Biochemist: A tryptophan sits on the sheet at this site, among leucines, isoleucines and a few acidic residues. The target is the divalent-cation tolerance protein CutA, from the Patescibacteria group: MKIIWILVNCNSITEAKKIGTALLKKRLVSCFDIFERAGAWYFWPPKSGKIETSRGALLILETLPAKVKKIGSEVRRLHSDALPFIGTIEIGTINSRYLRWMKGEMRK

The starting design is a 63-residue minibinder: EKYIDPTNDPRAALPAFRASREKGKDVTVPVKVNGQKFRVTVSPDATEAEFLMMILAIIMKVR

In silico complex, binder last:
């Protein structure tokens, strides 16, 4: 069995926490990570010369294939954007102890 | 199945992204980062920047 990471662009860390927590409480994900999109390394528009600080967040959801459709529906319902970016990553190989932990948490 | 290795240059995956996008459905690109295999899927409407963000996220998580 393979695992899936779902990546969601969120408009704030608060939004990413709200979505991640809701999915975790429903046992649809085993865990989630949030990466802040800080302006410290992101571009300024080349033509403007303006440096921008990111206010957004990347939400990474760890889950199993059977949950992906439901997660997509929940993210679209909870997200402030009408059409949020959602991408999936299938992990080709994972150690069996980690997979067993994921399955155990998602059954509770 | 042919896996592209973008570990040292995320742009290495862009030609496959562009080719797959021409098919009009979800774009799936197999990649191999630090020896681990992944299959990255985005909608055909995803920008190159959004696709590269997926590649960078893999590199950051498995590094």
């Amino acid at each position: 069995m393979k695992i899936i990471w779902i990546l969601v662009n969120c408009n704030s860390i608060t939004e990413a926490k709200k979505i991640g927590t809701a999915l975790l409480k429903k046992r649809l994900v085993s865990c989630f990570d949030i990466f802040e999109r800080a302006g410290a390394w992101y571009f300024w528009p080349p033509k403007s010369g303006k440096i921008e600080t990111s206010r957004g967040a990347l939400l990474i959801l760890e889950t199993l294939p059977a949950k992906v459709k439901k997660i997509g529906s929940e993210v679209r319902r909870l997200h402030s954007d009408a059409l949020p970016f959602i991408g999936t990553i299938e992990i080709g190989t994972i150690n069996s102890r980690y997979l067993r932990w994921m399955k155990g948490e998602m059954r509770k | 199945e042919k896996y592209i290795d973008p570990t040292n240059d995320p742009r290495a995956a862009l030609p496959a992204f562009r080719a797959s996008r021409e098919k009009g459905k979800d774009v799936t690109v197999p990649v191999k980062v630090n020896g681990q295999k992944f299959r990255v899927t985005v909608s055909p409407d995803a920008t190159e920047a959004e696709f590269l963000m997926m590649i960078l996220a893999i590199i950051m998580k498995v590094r």

How do they meet?

Structural biologist: Every structure here is predicted, and the binding verdicts are computed from those structures rather than measured. The binder's second strand pairs with the target strand running through T88 and E90, while its second helix covers the sheet around target W5 and L7. Each mutant alters the current lead, initially this starting design.

Biochemist: Take S20A+K23A+E50S+M54L. Binder S20 and K23, in the first helix, make no steady contact. In the second, E50 touches target F85, and M54 lies against L7, F85 and G87 through I89. How does the interaction change?

Structural biologist: It is predicted to diminish, and the binder has no reliable placement. Shorter side chains at 50 and 54 may cover that greasy patch less well.

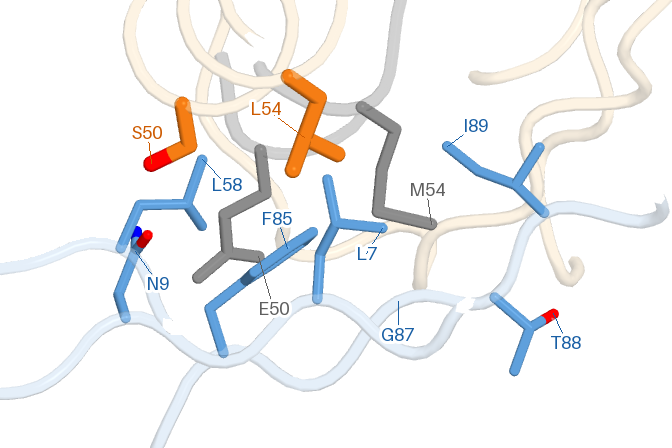
M54L and E50S near target L7, F85 and I89, with old side chains gray, new ones orange and target residues blue. The close-ups each come from a single predicted structure, whose polar contacts are dashed; the text follows the consensus of the predictions, so the two can differ.

Biochemist: M53E+M54K also replaces M54's helix neighbor, which rests on target N9, L58 and F85. Should I worry about binding?

Structural biologist: Yes, it is predicted to worsen greatly, with no convincing pose. Burying charges against a largely nonpolar surface is probably costly.

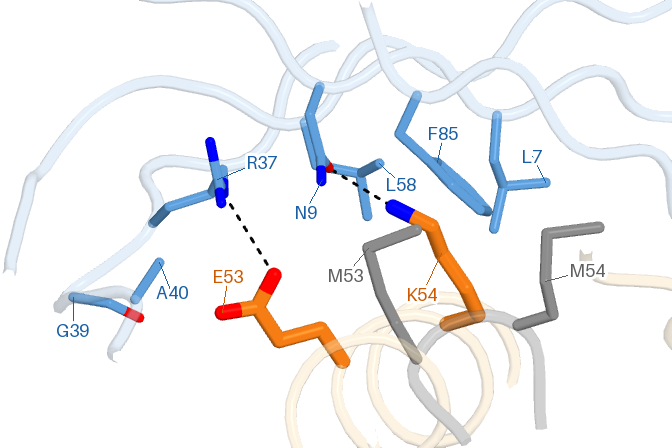
M54K and M53E near target L7, N9, L58 and F85.

Biochemist: Binder K37 and R39 make backbone hydrogen bonds to target G92 and E90, respectively, and R39 also lies against E90 in a salt bridge. Does K37D+R39K weaken binding?

Structural biologist: No, predicted binding strengthens, making this the current lead. The backbone bonds persist and K39 still touches E90, though without the salt bridge in this model. These contacts don't explain the gain.

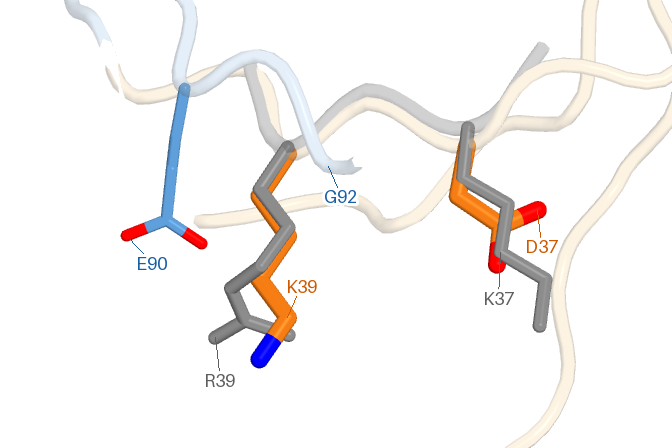
R39K and K37D beside target E90 and G92.

Biochemist: K39H+V40N+E50Y+M60I changes the binder's contacts with E90 and F85, along with V40, which grazes target T88 and I89, and M60, which touches target F35. What happens?

Structural biologist: The predicted interaction is greatly diminished and the pose uncertain. Polar asparagine may suit the strand poorly, but any of these replacements could be responsible.

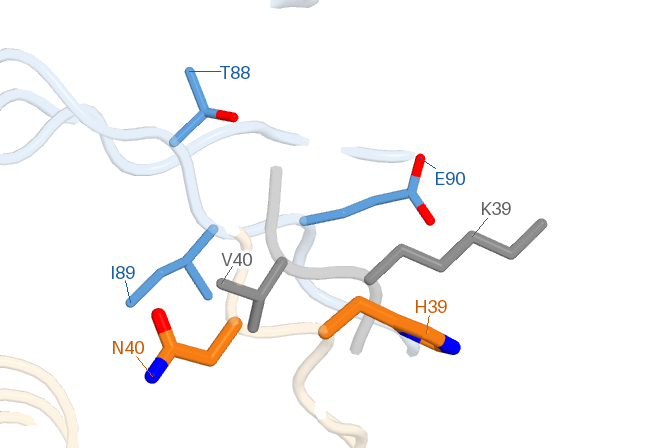
K39H and V40N near target T88, I89 and E90.

Biochemist: I59F replaces a second-helix residue with no steady target contact. Could it wreck binding?

Structural biologist: No, it should enhance it, and this becomes the current lead. F59 makes no steady contact either, but binder A57 now meets target L7. The larger ring may subtly reseat the helix.

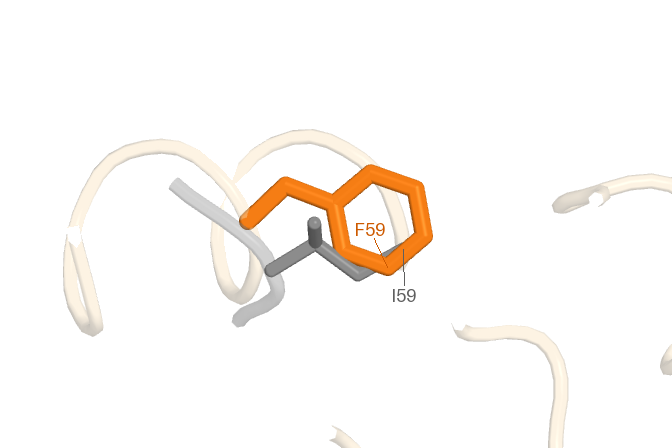
I59F, with no target residue close enough to draw.

Biochemist: V40L+M54N+M60L+K61I revisits three contact positions and adds K61, which lies against target W5 and I60 and forms salt bridges with D33 and E62. Does it weaken binding?

Structural biologist: Yes, severely in the prediction, which finds no dependable arrangement. Asparagine is probably too short and polar for the patch under 54, and isoleucine cannot form salt bridges.

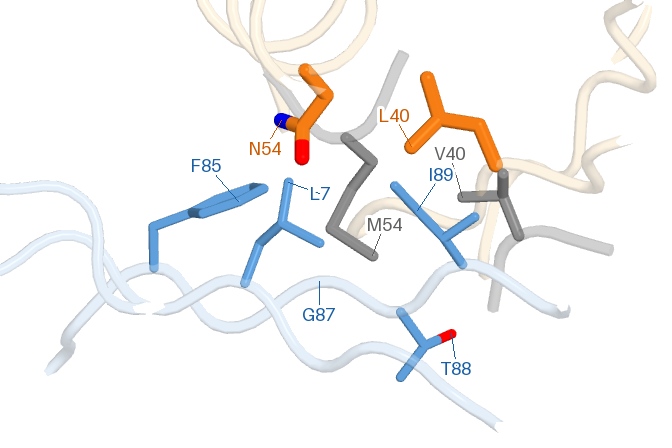
M54N and V40L near target L7, F85 and I89.

Biochemist: How does K39L+K61D alter things? Both binder lysines face acidic target residues, K39 at E90 and K61 at D33 and E62.

Structural biologist: Modelled binding drops sharply, leaving no trustworthy pose. Both positive charges go, and aspartate at 61 would likely be repelled by the acidic pair.

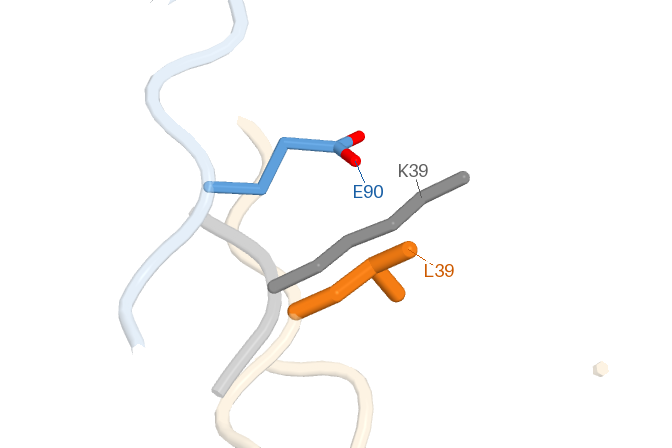
K39L beside target E90.

Biochemist: K39N+M54W changes the lysine at target E90 and the methionine over L7 and G87. Is that a concern?

Structural biologist: Yes, binding is predicted to be far worse, with no settled placement. Tryptophan is hydrophobic but may be too bulky here, though the lost lysine could contribute.

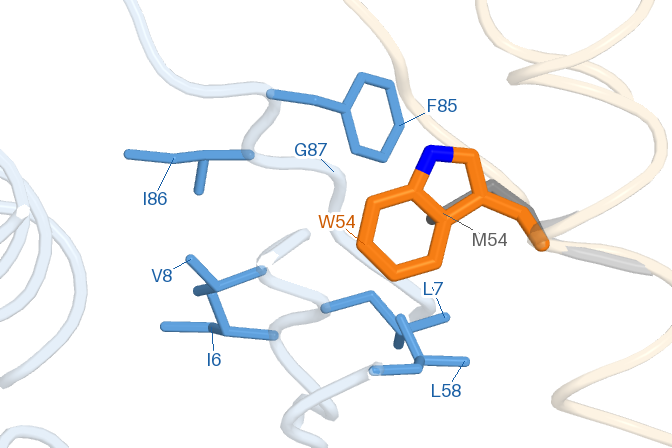
M54W, laid onto the earlier design's pose, near target L7, L58, F85 and G87.

Biochemist: Binder E50 and M54 both touch target F85. Does E50D+M54Y weaken binding?

Structural biologist: Yes, the prediction is much poorer and the pose unreliable. A rigid ring probably cannot follow the surface as flexible methionine does, and aspartate has less reach toward F85.

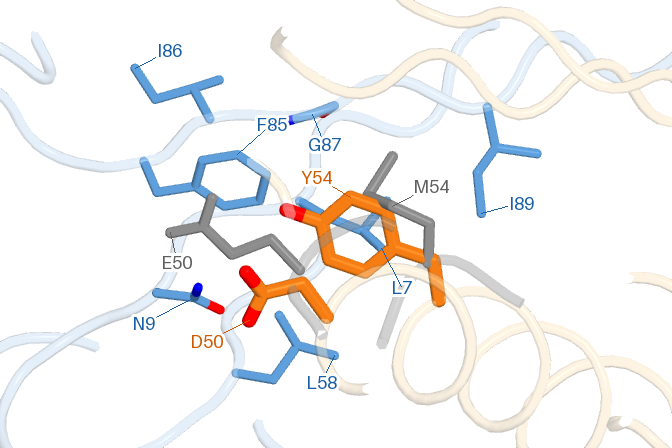
M54Y and E50D near target L7, F85 and I89.

Biochemist: Next is F38I+M60R+K61R+R63L. Binder F38 nestles against target W5, I89 and I91, M60 touches F35, K61 meets the acidic pair, and terminal R63 has no steady partner. What is the effect?

Structural biologist: The computed interaction is greatly diminished, without a credible pose. Although 61 stays positive, 38 loses its ring and 60 puts a charge by F35, either of which could spoil the packing.

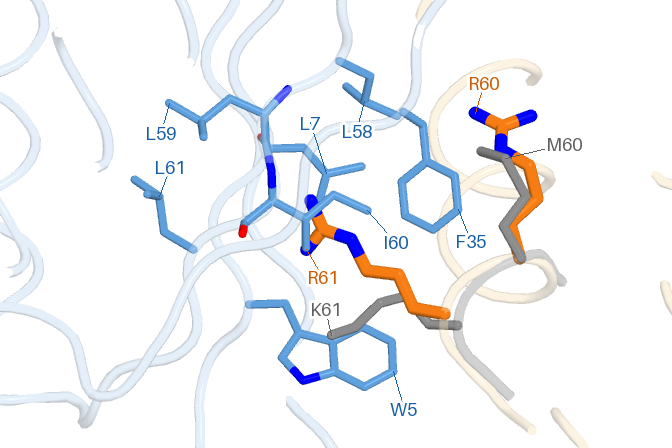
K61R and M60R, laid onto the earlier design's pose, near target W5, F35 and I60.

Biochemist: D37Y+F38L alters the strand where it bonds to target G92 and covers W5. Should I expect trouble?

Structural biologist: Yes, predicted binding falls steeply and the placement is doubtful. Since 37 interacts through its backbone, I suspect the loss of the ring at 38, though it isn't isolated.

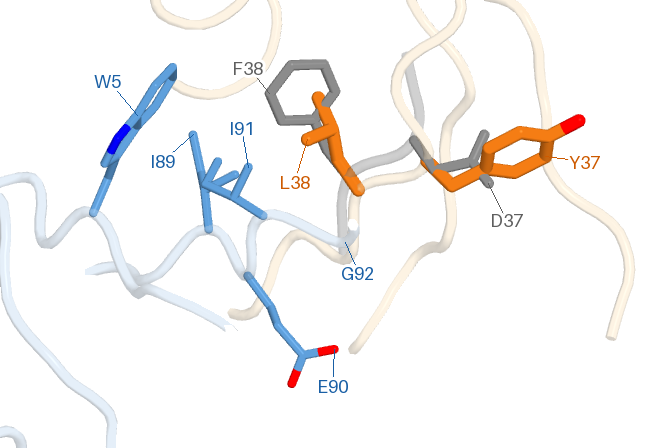
F38L and D37Y near target W5, I89, I91 and G92.

Biochemist: Binder I58 rests on target I89, a helical turn from K61 and its salt bridges. Does I58W+K61N weaken binding?

Structural biologist: Yes, drastically in the model, with no clear docking. Tryptophan may crowd I89, while asparagine lacks lysine's length and charge.

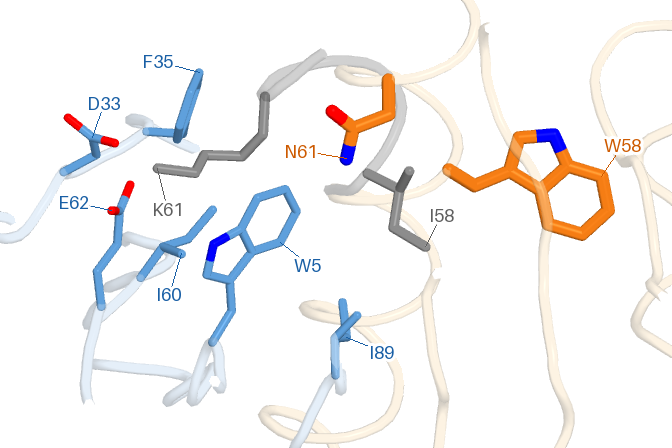
K61N and I58W, laid onto the earlier design's pose, near target W5, D33, E62 and I89.

Biochemist: What does Q36R+F38Y+M53Q+M54I do? Binder Q36 hydrogen-bonds to the target's T93 backbone in the starting model, and the others cover the patch from W5 to F85.

Structural biologist: The predicted interaction is far weaker, and no pose is secure. Added polarity at 38 and 53, or branching at 54, could disturb a close hydrophobic fit.

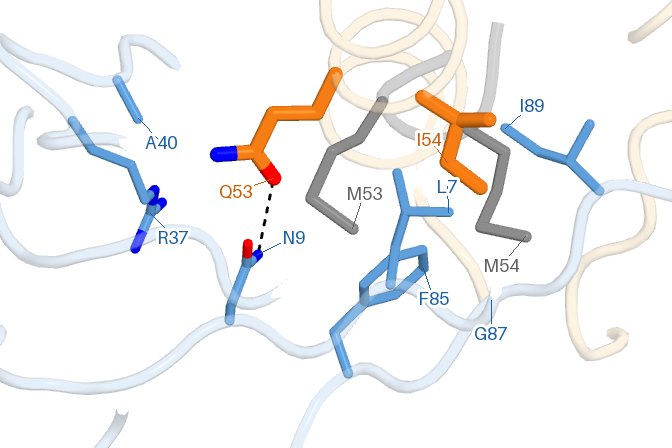
M54I and M53Q near target L7, N9, F85 and I89.

Biochemist: L56N+V62L changes the second helix, where L56 has no steady contact and V62 just brushes target W5. Might binding suffer?

Structural biologist: No, it is expected to improve, and this is now the current lead. Neither new residue steadily touches the target, so the contacts offer no explanation.

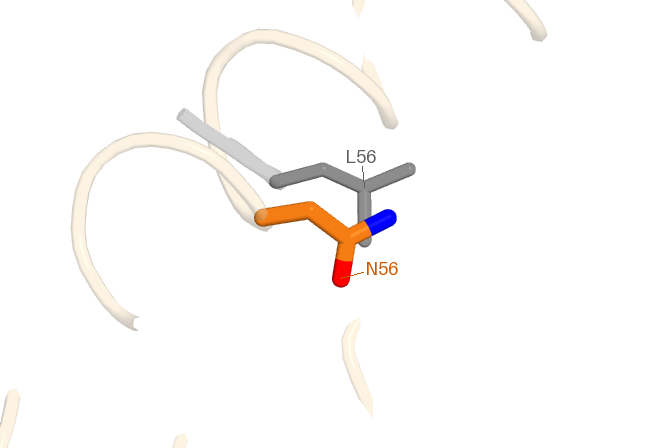
L56N, with no target residue near enough to show.

Biochemist: D37E+K39E+A49L+K61V covers the strand's bonds to target G92 and E90, A49, which skims target Y42, and the lysine by W5. Does it weaken binding?

Structural biologist: Yes, heavily by prediction, and the pose is unresolved. Glutamate at 39 would face another acid, and valine cannot pair with D33 or E62.

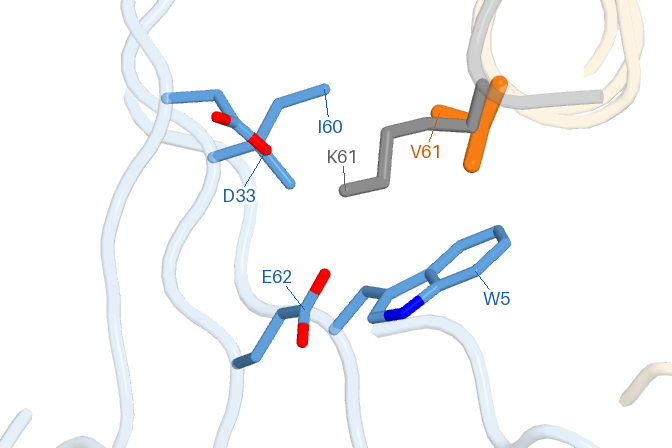
K61V near target W5, D33, I60 and E62.

Biochemist: Binder T41 makes a backbone hydrogen bond with target T88, while P44, in a loop, has no steady contact. How does T41S+P44K change the interaction?

Structural biologist: The predicted interaction is essentially unaltered, so the current lead stays. Serine keeps the bond, which presumably doesn't need threonine's methyl group, and K44 finds no steady partner.

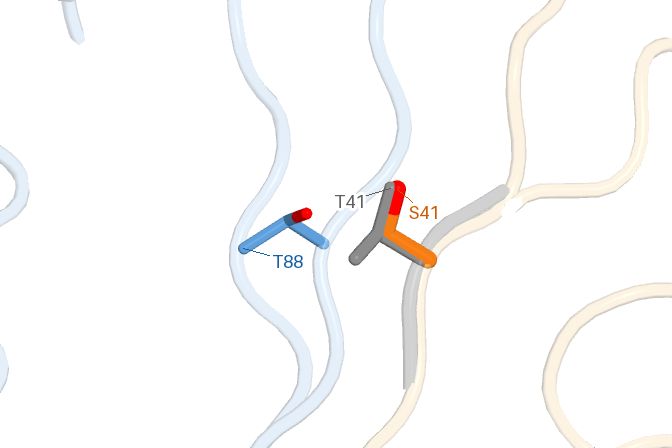
T41S beside target T88.

Biochemist: P6V+S20E+T41S+R63Q combines that replacement opposite target T88 with three at positions lacking steady contacts. Should I worry?

Structural biologist: No, predicted binding improves, and all four enter the current lead. S41 keeps the backbone bond and the others gain no steady contact, so the cause is unclear.

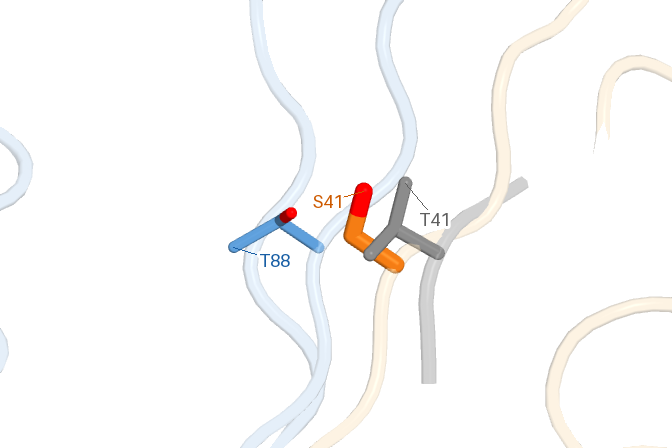
T41S opposite target T88.

Biochemist: Does N8R+D37E weaken binding? Binder N8 is a loop residue without steady contact, and D37 bonds to target G92.

Structural biologist: No, modelled binding looks unaffected, and neither replacement is kept. R8 gains no steady contact, while E37 preserves both the charge and the backbone bond.

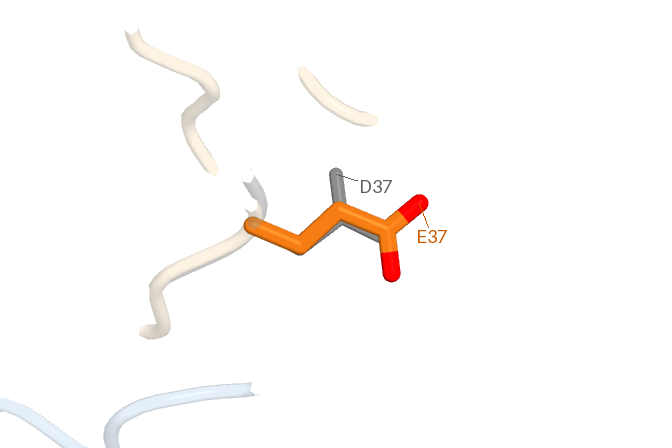
D37E, with no target residue close enough to draw.

Biochemist: Which design is best overall?

Structural biologist: The one carrying P6V+S20E+K37D+R39K+T41S+L56N+I59F+V62L+R63Q: EKYIDVTNDPRAALPAFRAEREKGKDVTVPVKVNGQDFKVSVSPDATEAEFLMMINAIFMKLQ

Its predicted binding is far better than the start's, with a confidently modelled interface in which K39 does form a salt bridge to target E90.

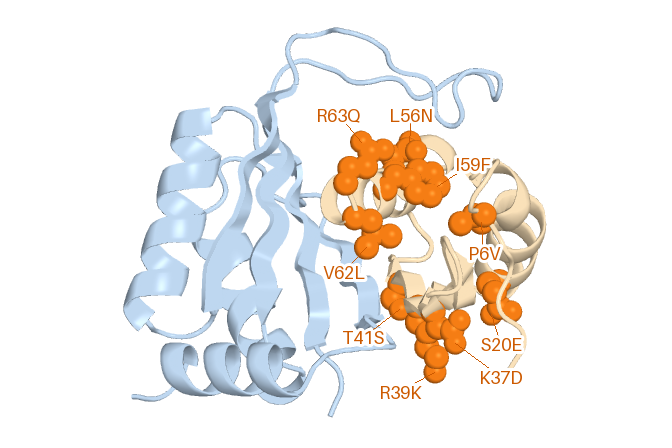
The final complex, with the target pale blue, the binder pale orange and side chains that differ from the start as orange spheres.

Biochemist: So what does this target want?

Structural biologist: The predictions favor a binder strand pairing through its backbone at 37, 39 and 41, with some side-chain freedom at 37 and 41 and a positive residue at 39 facing target E90. They favor phenylalanine at 38 against W5, I89 and I91, methionines at 53 and 54 over the L7 and F85 patch, and lysine at 61 reaching past W5 to D33 and E62. Binder V42, E50, A57, I58 and M60 complete the packing.

They disfavor charged, polar, branched or aromatic replacements at 54, losing F38 or K61, and acids facing the target's acids, although those changes always came with others, so individual blame is inferred. The predicted gains all leave the hydrophobic contact residues in place and adjust the strand's polar side chains or positions with little or no target contact.